Fitting a nanobody to the helical surface of a DUF5071 protein

A surface built from helices and their connecting loops poses a mixed chemical problem. Its nonpolar side chains must be covered by groups of matching shape, while any polar group stripped of water needs a new hydrogen-bond partner. The site considered here, on a DUF5071 domain-containing protein from Butyrivibrio fibrisolvens, was of this kind, with leucine, isoleucine and tyrosine interspersed among polar and charged residues. All structures and changes in binding described below were computational predictions rather than experimental observations.

Target sequence: MSTKTNQNSNKNSAAGLLALVPKNKFDDRNLDKINVLSDSEMQVIMKDLLEWTKDINWPIALPIINILSKRENIVIPYLKEVFKSQDWEWETWILKYLVSGFTNESINKIKKELKEIVYMDIVDDDFVELQALIRELYIK

Starting nanobody sequence: QVQLVESGGGLVRTGGSLRLSCAASGSGSSFLAMKWYRQAPGLQREWIATIIHPDLVTYASSVEGRFTGSRENEETVYLYLNNLEPEDTAVYYCEVRILRGFRSYWGQGTQVTVSS

Computed backbone of the complex, before any changes:
Amino acid sequence: MSTKTNQNSNKNSAAGLLALVPKNKFDDRNLDKINVLSDSEMQVIMKDLLEWTKDINWPIALPIINILSKRENIVIPYLKEVFKSQDWEWETWILKYLVSGFTNESINKIKKELKEIVYMDIVDDDFVELQALIRELYIK
Amino acid sequence: QVQLVESGGGLVRTGGSLRLSCAASGSGSSFLAMKWYRQAPGLQREWIATIIHPDLVTYASSVEGRFTGSRENEETVYLYLNNLEPEDTAVYYCEVRILRGFRSYWGQGTQVTVSS
């Protein structure tokens, strides 16, 4: 007679949750399972999920963004890291396709990180586009 | 100045369908998220759907499966209301967020009345 106690307060272990992360840009096999994770379970893989939004043209990118759009309260802390990444295309995609749908309260929580981009002096075409986009946020 | 016009409301029988439209205009700035809300008499305004992109549509659980949102272009979204019930009776509002300031603008609403 075997008595095993599973102490994972989530339905899955950390290894099991990481196994849900897409393995390539076409891998949509686990999206339904990811969509129903608890907030605490999703946060275990949040950084890995966000990596799949770096190129909006990847087939998996918009589906992941759609899942995250339903969880703005838990995604905000991770977006602060995105807006510090200096991956200007990624930041642009996140701003346009994810953040634009957030409440003003949630957007206010990342305004510091966005303002820092406005005042940076970087010579890069993708950065200039991002900076122009963010400056529009502050034009009355 | 930004203007939003909702249309397509009306009187319909239980089980019927309607298509609501929302058209935004009057800004040189990009129109980003467009959202649908409704407000029944005596109740608070209820979020229904958010439409950021033709492939990025989210719904309130109360309407998922019955209502479908779509986006024709940056300025125009639709809300298809199917299998309507008397409880769906409300004024339906559209909200648009523009890039400039992430400012939001609202339309005047369109009345939907579902009779038994």
């Amino acid at each position: 007679m075997s008595t095993k106690t599973n102490q994972n307060s989530n339905k899955n272990s950390a290894a099991g949750l990481l196994a849900l992360v897409p393995k390539n840009k076409f891998d949509d096999r686990n999206l339904d399972k990811i969509n129903v994770l608890s907030d605490s379970e999703m946060q275990v893989i949040m950084k890995d999920l966000l990596e799949w939004t770096k190129d909006i043209n990847w087939p998996i990118a918009l589906p992941i963004i759609n899942i995250l759009s339903k969880r703005e309260n838990i995604v905000i802390p991770y977006l602060k890291e995105v807006f510090k990444s200096q991956d200007w295309e990624w930041e642009t995609w996140i701003l346009k396709y994810l953040v634009s749908g957030f409440t003003n309260e949630s957007i206010n929580k990342i305004k510091k990180e966005l303002k820092e981009i406005v005042y940076m002096d970087i010579v890069d075409d993708d950065f200039v586009e991002l900076q122009a986009l963010i400056r529009e946020l502050y034009i009355k | 100045q930004v203007q939003l016009v909702e249309s397509g409301g009306g009187l319909v029988r239980t089980g019927g369908s309607l298509r609501l439209s929302c058209a935004a205009s009057g800004s040189g700035s990009s129109f980003l998220a467009m959202k649908w809300y409704r407000q029944a008499p005596g109740l608070q305004r209820e979020w229904i759907a958010t439409i950021i992109h033709p492939d990025l549509v989210t719904y309130a659980s109360s309407v998922e499966g019955r209502f479908t949102g779509s986006r024709e272009n940056e300025e125009t979204v639709y809300l298809y209301l199917n299998n309507l019930e008397p409880e769906d009776t409300a004024v339906y509002y559209c909200e648009v967020r523009i890039l400039r300031g992430f400012r939001s603008y609202w339309g005047q609403g369109t009345q939907v009345t579902v009779s038994s």

Residues were numbered sequentially along each chain, without an antibody numbering scheme. Each variant was made from and compared with the current lead, initially the starting nanobody.

The first variant was K35S + L99H. Binder Lys35, in CDR1, had hydrogen-bonded to the backbone of target Gly101, while binder Leu99, in CDR3, had rested against target Leu133 and Glu136. The modelled interaction became far weaker, and no reliable binding geometry emerged. Serine may have been too short to reach the backbone, and histidine too polar to replace leucine, but the two effects could not be separated.

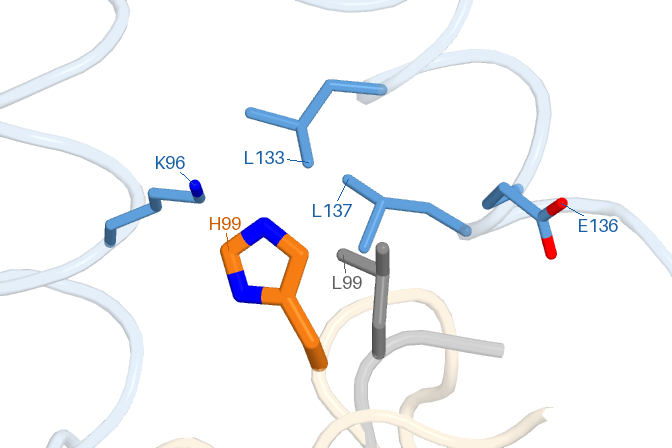
Binder L99H overlaid on the earlier pose, with the old side chain in gray, the new one in orange, and target Lys96, Leu133, Glu136 and Leu137 in blue. Each close-up shows one of several predicted models, with close polar atoms joined by dashes; some don't hold up in repeat predictions, and the text doesn't count them.

In V57T + F102M, binder Val57 in CDR2 had only grazed target Asn66, whereas binder Phe102 in CDR3 had nestled among target Leu95, Val99, Ser100, Ile107 and Leu137. This variant scored far below the current lead and could not be placed with confidence. The aromatic ring seemed the likelier loss, since methionine, although hydrophobic, is flexible and lacks a broad, flat face.

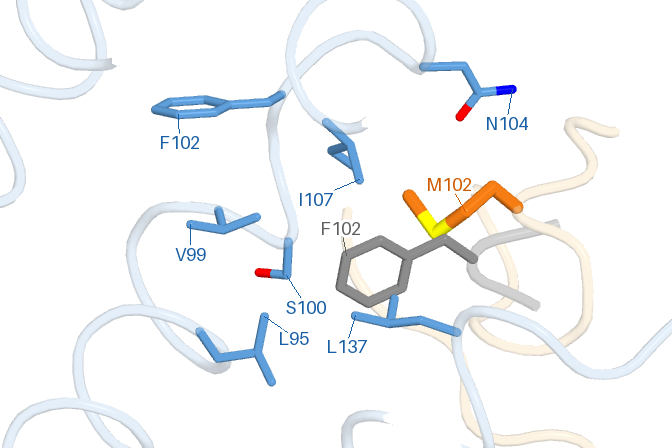
Binder F102M with target Leu95, Val99, Ser100, Ile107 and Leu137.

L56F + R97Y introduced an aromatic residue into each of CDR2 and CDR3. Binder Leu56 had lain against target Leu62, Ile65, Asn66 and Tyr97. Binder Arg97 had hydrogen-bonded to target Asn104 and to the backbone of target Ser100 and Phe102. A much weaker modelled interaction followed, with no dependable pose. Tyrosine's single hydroxyl probably could not replace the several donors of arginine, and phenylalanine may have fitted the leucine site poorly.

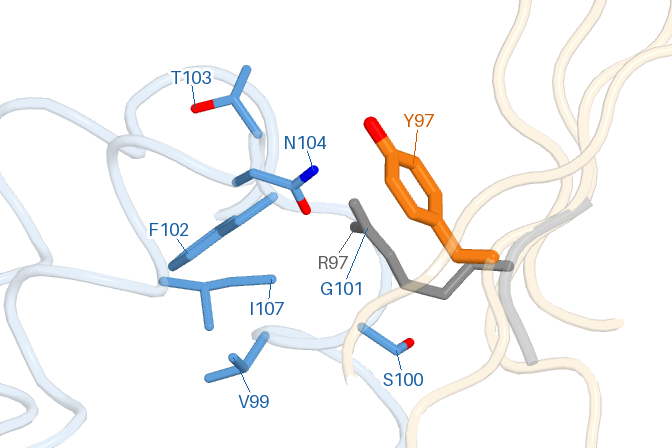
Binder R97Y overlaid on the earlier pose, with target Ser100, Gly101, Phe102 and Asn104.

T58I + R100T replaced binder Thr58 in CDR2, which had contacted target Lys70, and binder Arg100 in CDR3, which had leaned on target Ile139. The pair scored far below the current lead, and its contacts could not be established. One possible cause was the removal of the threonine hydroxyl beside a polar stretch of helix, although a cost at binder position 100 could not be excluded.

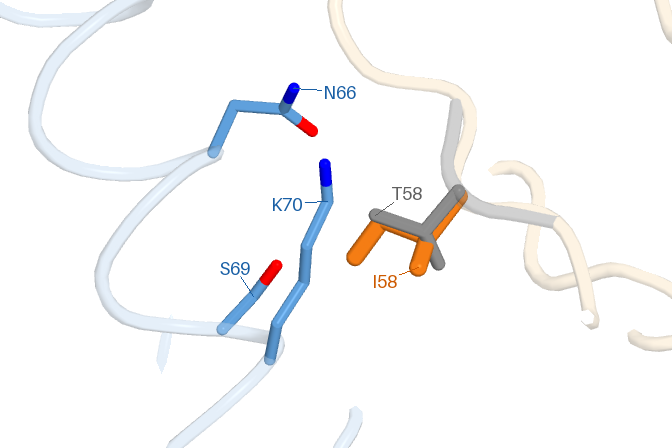
Binder T58I overlaid on the earlier pose, with target Asn66, Ser69 and Lys70.

L56R + G101V altered the leucine lying against target Ile65 and Tyr97, along with binder Gly101 in CDR3, which had shared a backbone-to-backbone hydrogen bond with target Glu136. The modelled interaction weakened sharply, leaving the pose uncertain. Arginine would have brought a charge onto a largely nonpolar patch, and branched valine might have disfavored a loop conformation open to glycine.

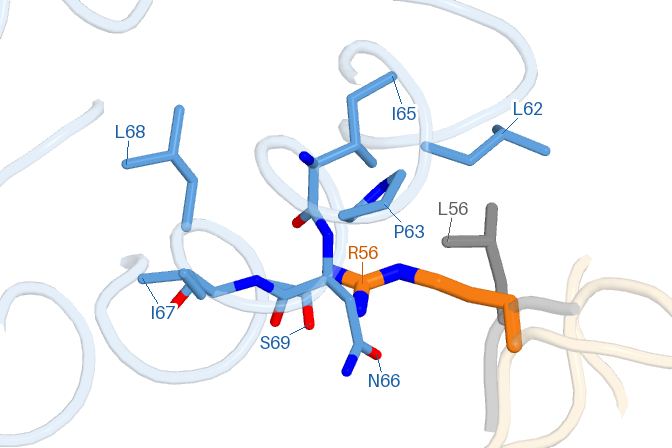
Binder L56R overlaid on the earlier pose, with target Leu62, Ile65, Asn66 and Ser69.

With K35E + F102V, the residues exchanged were the lysine bonded to the backbone of target Gly101 and the phenylalanine seated among target Leu95, Ile107 and Leu137. The variant fell far below the current lead and yielded no trustworthy complex. Either substitution could have been responsible, because a carboxylate cannot donate a hydrogen bond to a carbonyl, and valine fills much less space than phenylalanine.

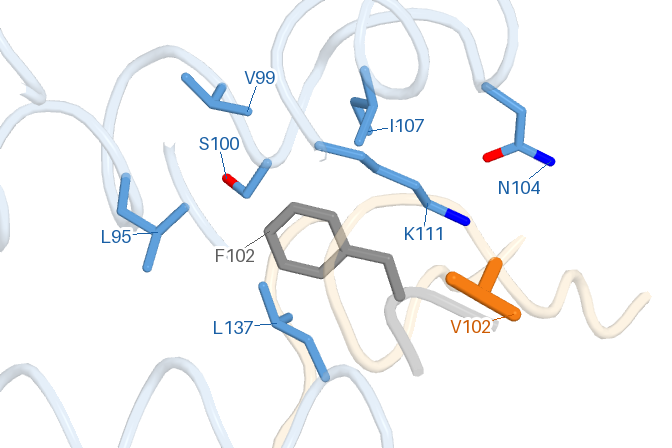
Binder F102V overlaid on the earlier pose, with target Leu95, Val99, Ile107 and Leu137.

L32E + L56P removed two binder leucines, one in CDR1 that had touched target Ser100 and one in CDR2 that had covered the patch around target Ile65. The modelled interaction was far weaker, with no well-defined arrangement. Plausible costs included partial burial of the glutamate charge and distortion of CDR2 by proline, which also lacks leucine's reach.

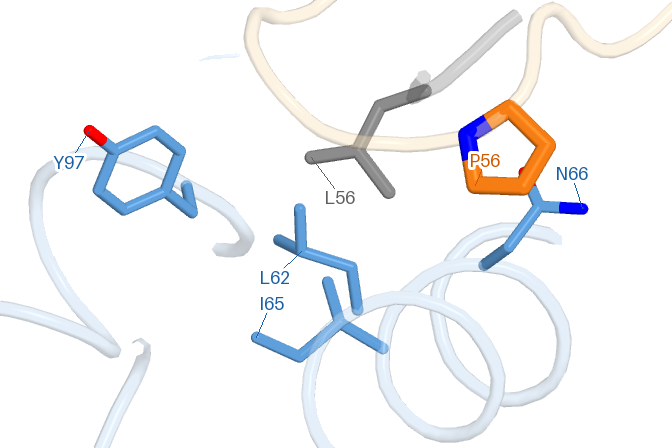
Binder L56P overlaid on the earlier pose, with target Leu62, Ile65, Asn66 and Tyr97.

In H53I + R97N, binder His53 in CDR2 had sat against target Tyr97, and binder Arg97 had bonded to target Ser100, Phe102 and Asn104. The combination scored far below the current lead, and its placement was unreliable. Isoleucine could reasonably still lie against a tyrosine ring, so suspicion fell mainly on asparagine, which was probably too short to span the arginine's partners.

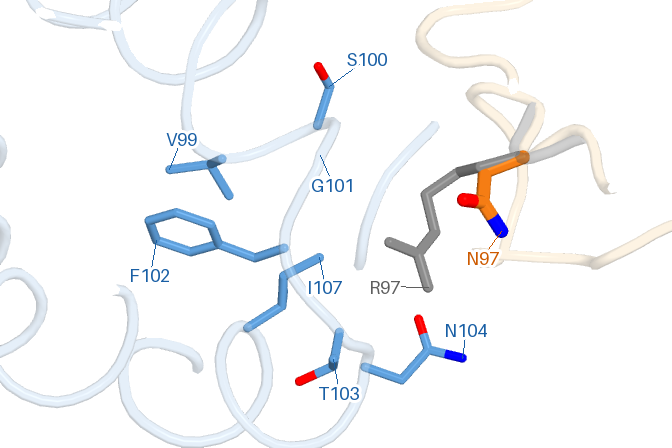
Binder R97N with target Ser100, Gly101, Phe102 and Asn104.

L32Y + H53G enlarged the binder residue touching target Ser100 and deleted a side chain touching target Tyr97. Together they made the modelled interaction much weaker, and no contacts could be assigned with confidence. Tyrosine may have crowded the interface, while glycine would have given up packing and made CDR2 more flexible.

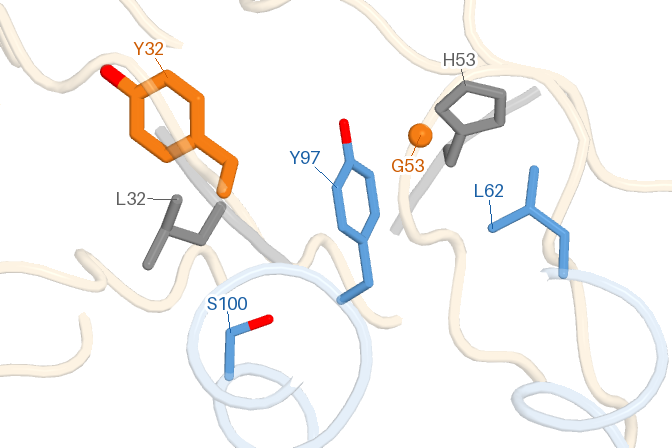
Binder L32Y + H53G overlaid on the earlier pose, with target Leu62, Tyr97 and Ser100.

I52H + F102L changed binder Ile52, another CDR2 neighbor of target Tyr97, and the phenylalanine in the hydrophobic cluster around target Leu95. This variant scored far below the current lead, without a credible pose. Histidine may have been too polar for its site. Leucine, methionine and valine had each accompanied a large loss at binder position 102, suggesting that hydrophobicity alone was insufficient there, although none was tested singly.

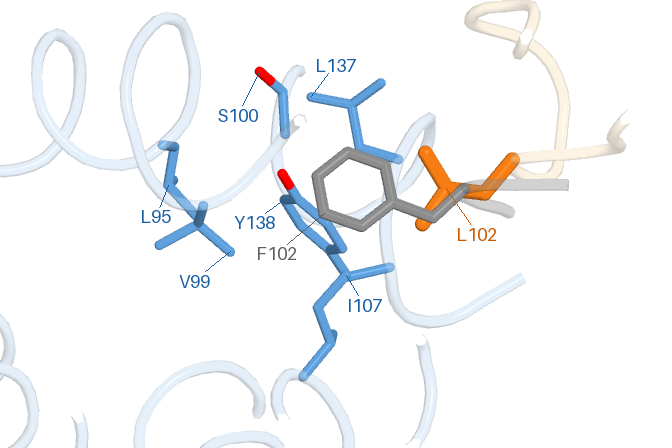
Binder F102L with target Leu95, Val99, Ile107, Leu137 and Tyr138.

M34F + V57I involved binder Met34 in CDR1, which had made no persistent target contact, and binder Val57, which had brushed target Asn66. The modelled interaction became far stronger, and this variant became the current lead. Binder Phe34 likewise had no consistent partner on the target, and binder Ile57 still only brushed target Asn66, so the contacts did not explain the gain. Better packing within the nanobody may have steadied its loops.

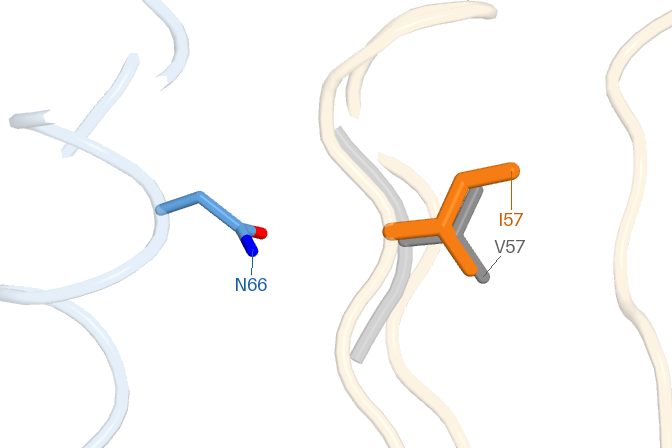
Binder V57I with target Asn66.

On that background, A33R + G101R replaced two small residues. Binder Ala33 in CDR1 had lightly touched target Ser100 and Gly101, and binder Gly101 had bonded to the backbone of target Glu136. The variant scored far below the current lead, and its binding mode was unresolved. There may have been too little room for arginine at either site, and a second loss on replacing binder Gly101 was consistent with a need for glycine's backbone freedom.

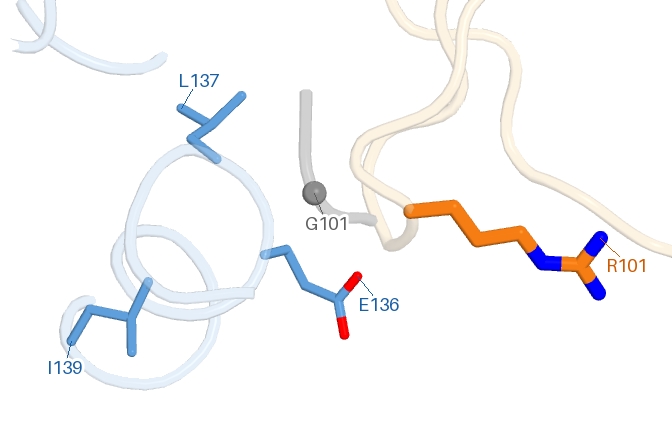
Binder G101R with target Glu136, Leu137 and Ile139.

L56V + R97Y shortened the leucine that now contacted target Ile65, Asn66 and Tyr97, and replaced the arginine bonded to target Ser100, Phe102 and Asn104. The modelled interaction weakened greatly, and no reliable pose was found. Loss of the arginine's hydrogen bonds could account for every result at binder position 97, though valine may also have fallen short of the surface that leucine covered.

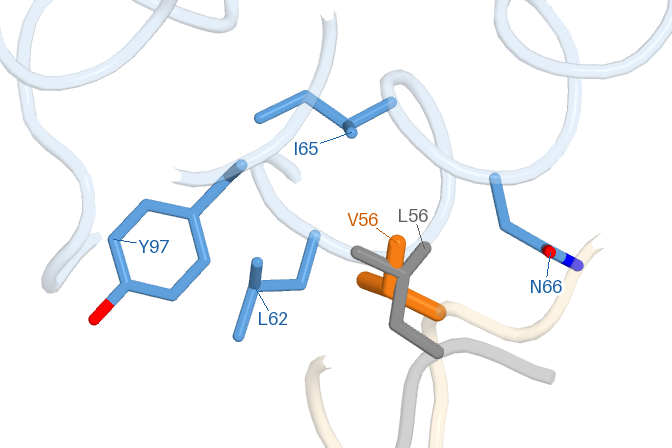
Binder L56V with target Leu62, Ile65, Asn66 and Tyr97.

I57L + L99V exchanged aliphatic residues at binder Ile57, in marginal contact with target Asn66, and binder Leu99, which lay against target Leu133 and Glu136. The variant scored below the current lead and was not kept. Binder Leu57 gained a hydrogen bond from its backbone to target Asn66, and binder Val99 retained both partners, so the contacts offered no clear explanation. Valine may have packed less closely, or leucine may have supported CDR2 less well.

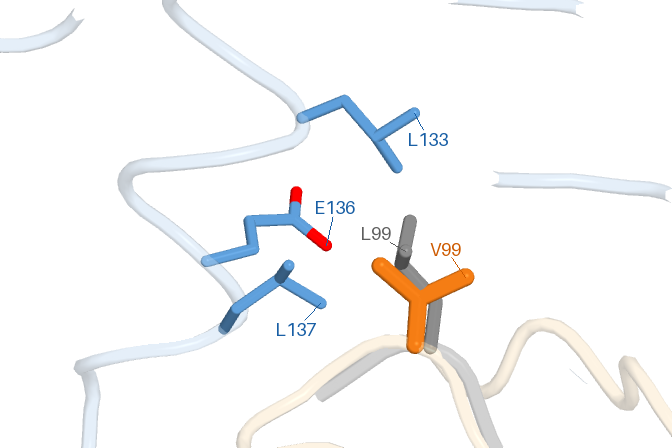
Binder L99V with target Leu133, Glu136 and Leu137.

A33N + H53I + S104T spanned all three CDRs. Binder Ala33 had skimmed target Ser100 and Gly101, binder His53 had contacted target Leu62 and Tyr97, and binder Ser104 had lacked a regular partner. The modelled interaction grew stronger, and all three substitutions passed into the current lead. Binder Asn33 hydrogen-bonded to both the backbone and side chain of target Ser100, binder Ile53 lay against target Tyr97, and binder Thr104 just reached target Asn104.

Elsewhere, binder Thr58 gained hydrogen bonds to target Asn66 and Ser69, and the backbone of binder Tyr59 gained one to target Lys70. Packing was lost between binder Leu32 and Arg97 and target Ser100, and between binder Leu99 and target Leu133. The new polar contacts plausibly outweighed these losses, with a compact amide suiting a site where arginine may not have fitted, but no single substitution could be credited. The tolerance of H53I here also pointed to R97N as the likelier cause of their earlier joint loss.

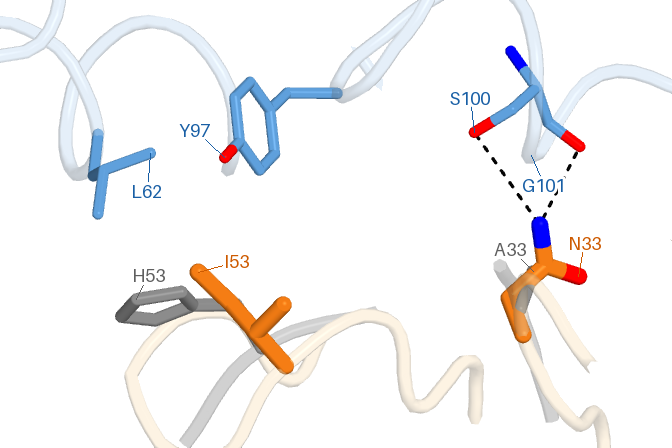
Binder H53I + A33N with target Leu62, Tyr97, Ser100 and Gly101.

F31I + R100S changed binder Phe31 in CDR1, which had no sustained target contact, and binder Arg100, which had rested on target Ile139. The variant scored above the current lead and replaced it. Binder Ile31 also lacked a steady partner, binder Ser100 only grazed target Glu136 and Ile139, and binder Phe102 gained contact with target Glu136. The smaller serine may have let CDR3 settle differently, although an internal effect of F31I was also possible. Arginine was thus dispensable at binder position 100 in this background, which shifted suspicion toward T58I in the earlier T58I + R100T variant.

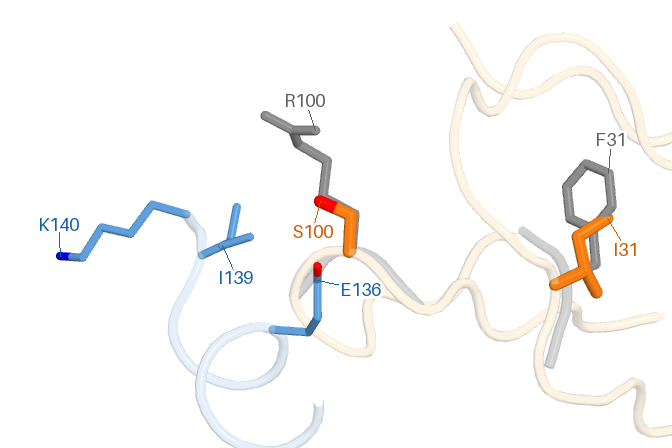
Binder R100S + F31I with target Glu136, Ile139 and Lys140.

This variant was the best overall. It carried F31I + A33N + M34F + H53I + V57I + R100S + S104T, scored far above the starting nanobody, and had a confidently predicted interface.

Final nanobody sequence: QVQLVESGGGLVRTGGSLRLSCAASGSGSSILNFKWYRQAPGLQREWIATIIIPDLITYASSVEGRFTGSRENEETVYLYLNNLEPEDTAVYYCEVRILSGFRTYWGQGTQVTVSS

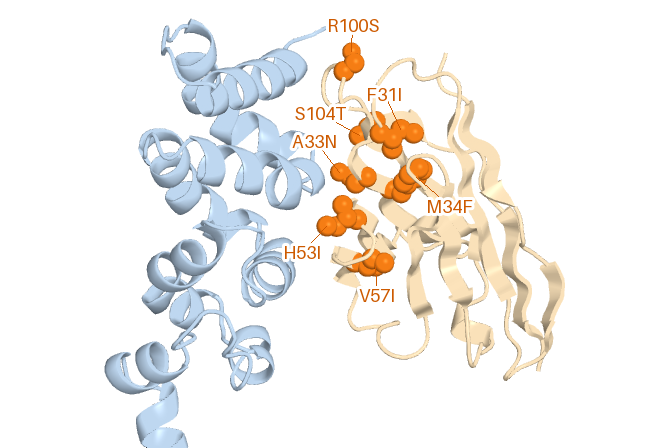
The whole final complex, with the target in pale blue, the binder in pale orange, and side chains that differ from the start as orange spheres.

Taken together, the predictions favored nonpolar packing in two regions. In CDR2, binder Ile52, Ile53 and Leu56 gathered around target Tyr97, with the leucine extending to target Ile65. In CDR3, an aromatic ring at binder position 102 lay against target Leu95 and Leu137, accompanied by leucine at 99 and a glycine at 101 that bonded to the backbone of target Glu136.

The predictions also favored hydrogen-bond donors directed at the target backbone from Ser100 to Phe102, supplied by compact Asn33 and long, basic Lys35 and Arg97 on the binder. Target Asn66, Ser69 and Lys70 were met by binder Thr58 and the neighboring backbone, with a salt bridge from binder framework Glu64 to that lysine. Binder Arg103 bonded to the backbone of target Ile139 and Lys140, although neither it nor binder Glu64 was varied.

The changes to avoid, on this computed evidence, were replacing binder Lys35, Leu56, Arg97, Gly101 or Phe102, and introducing charge or bulk at binder positions 32 and 33. Gains came from variants that preserved those anchors and mostly adjusted residues with little or no target contact. Because substitutions always came in groups, each preference at a single position remained an inference.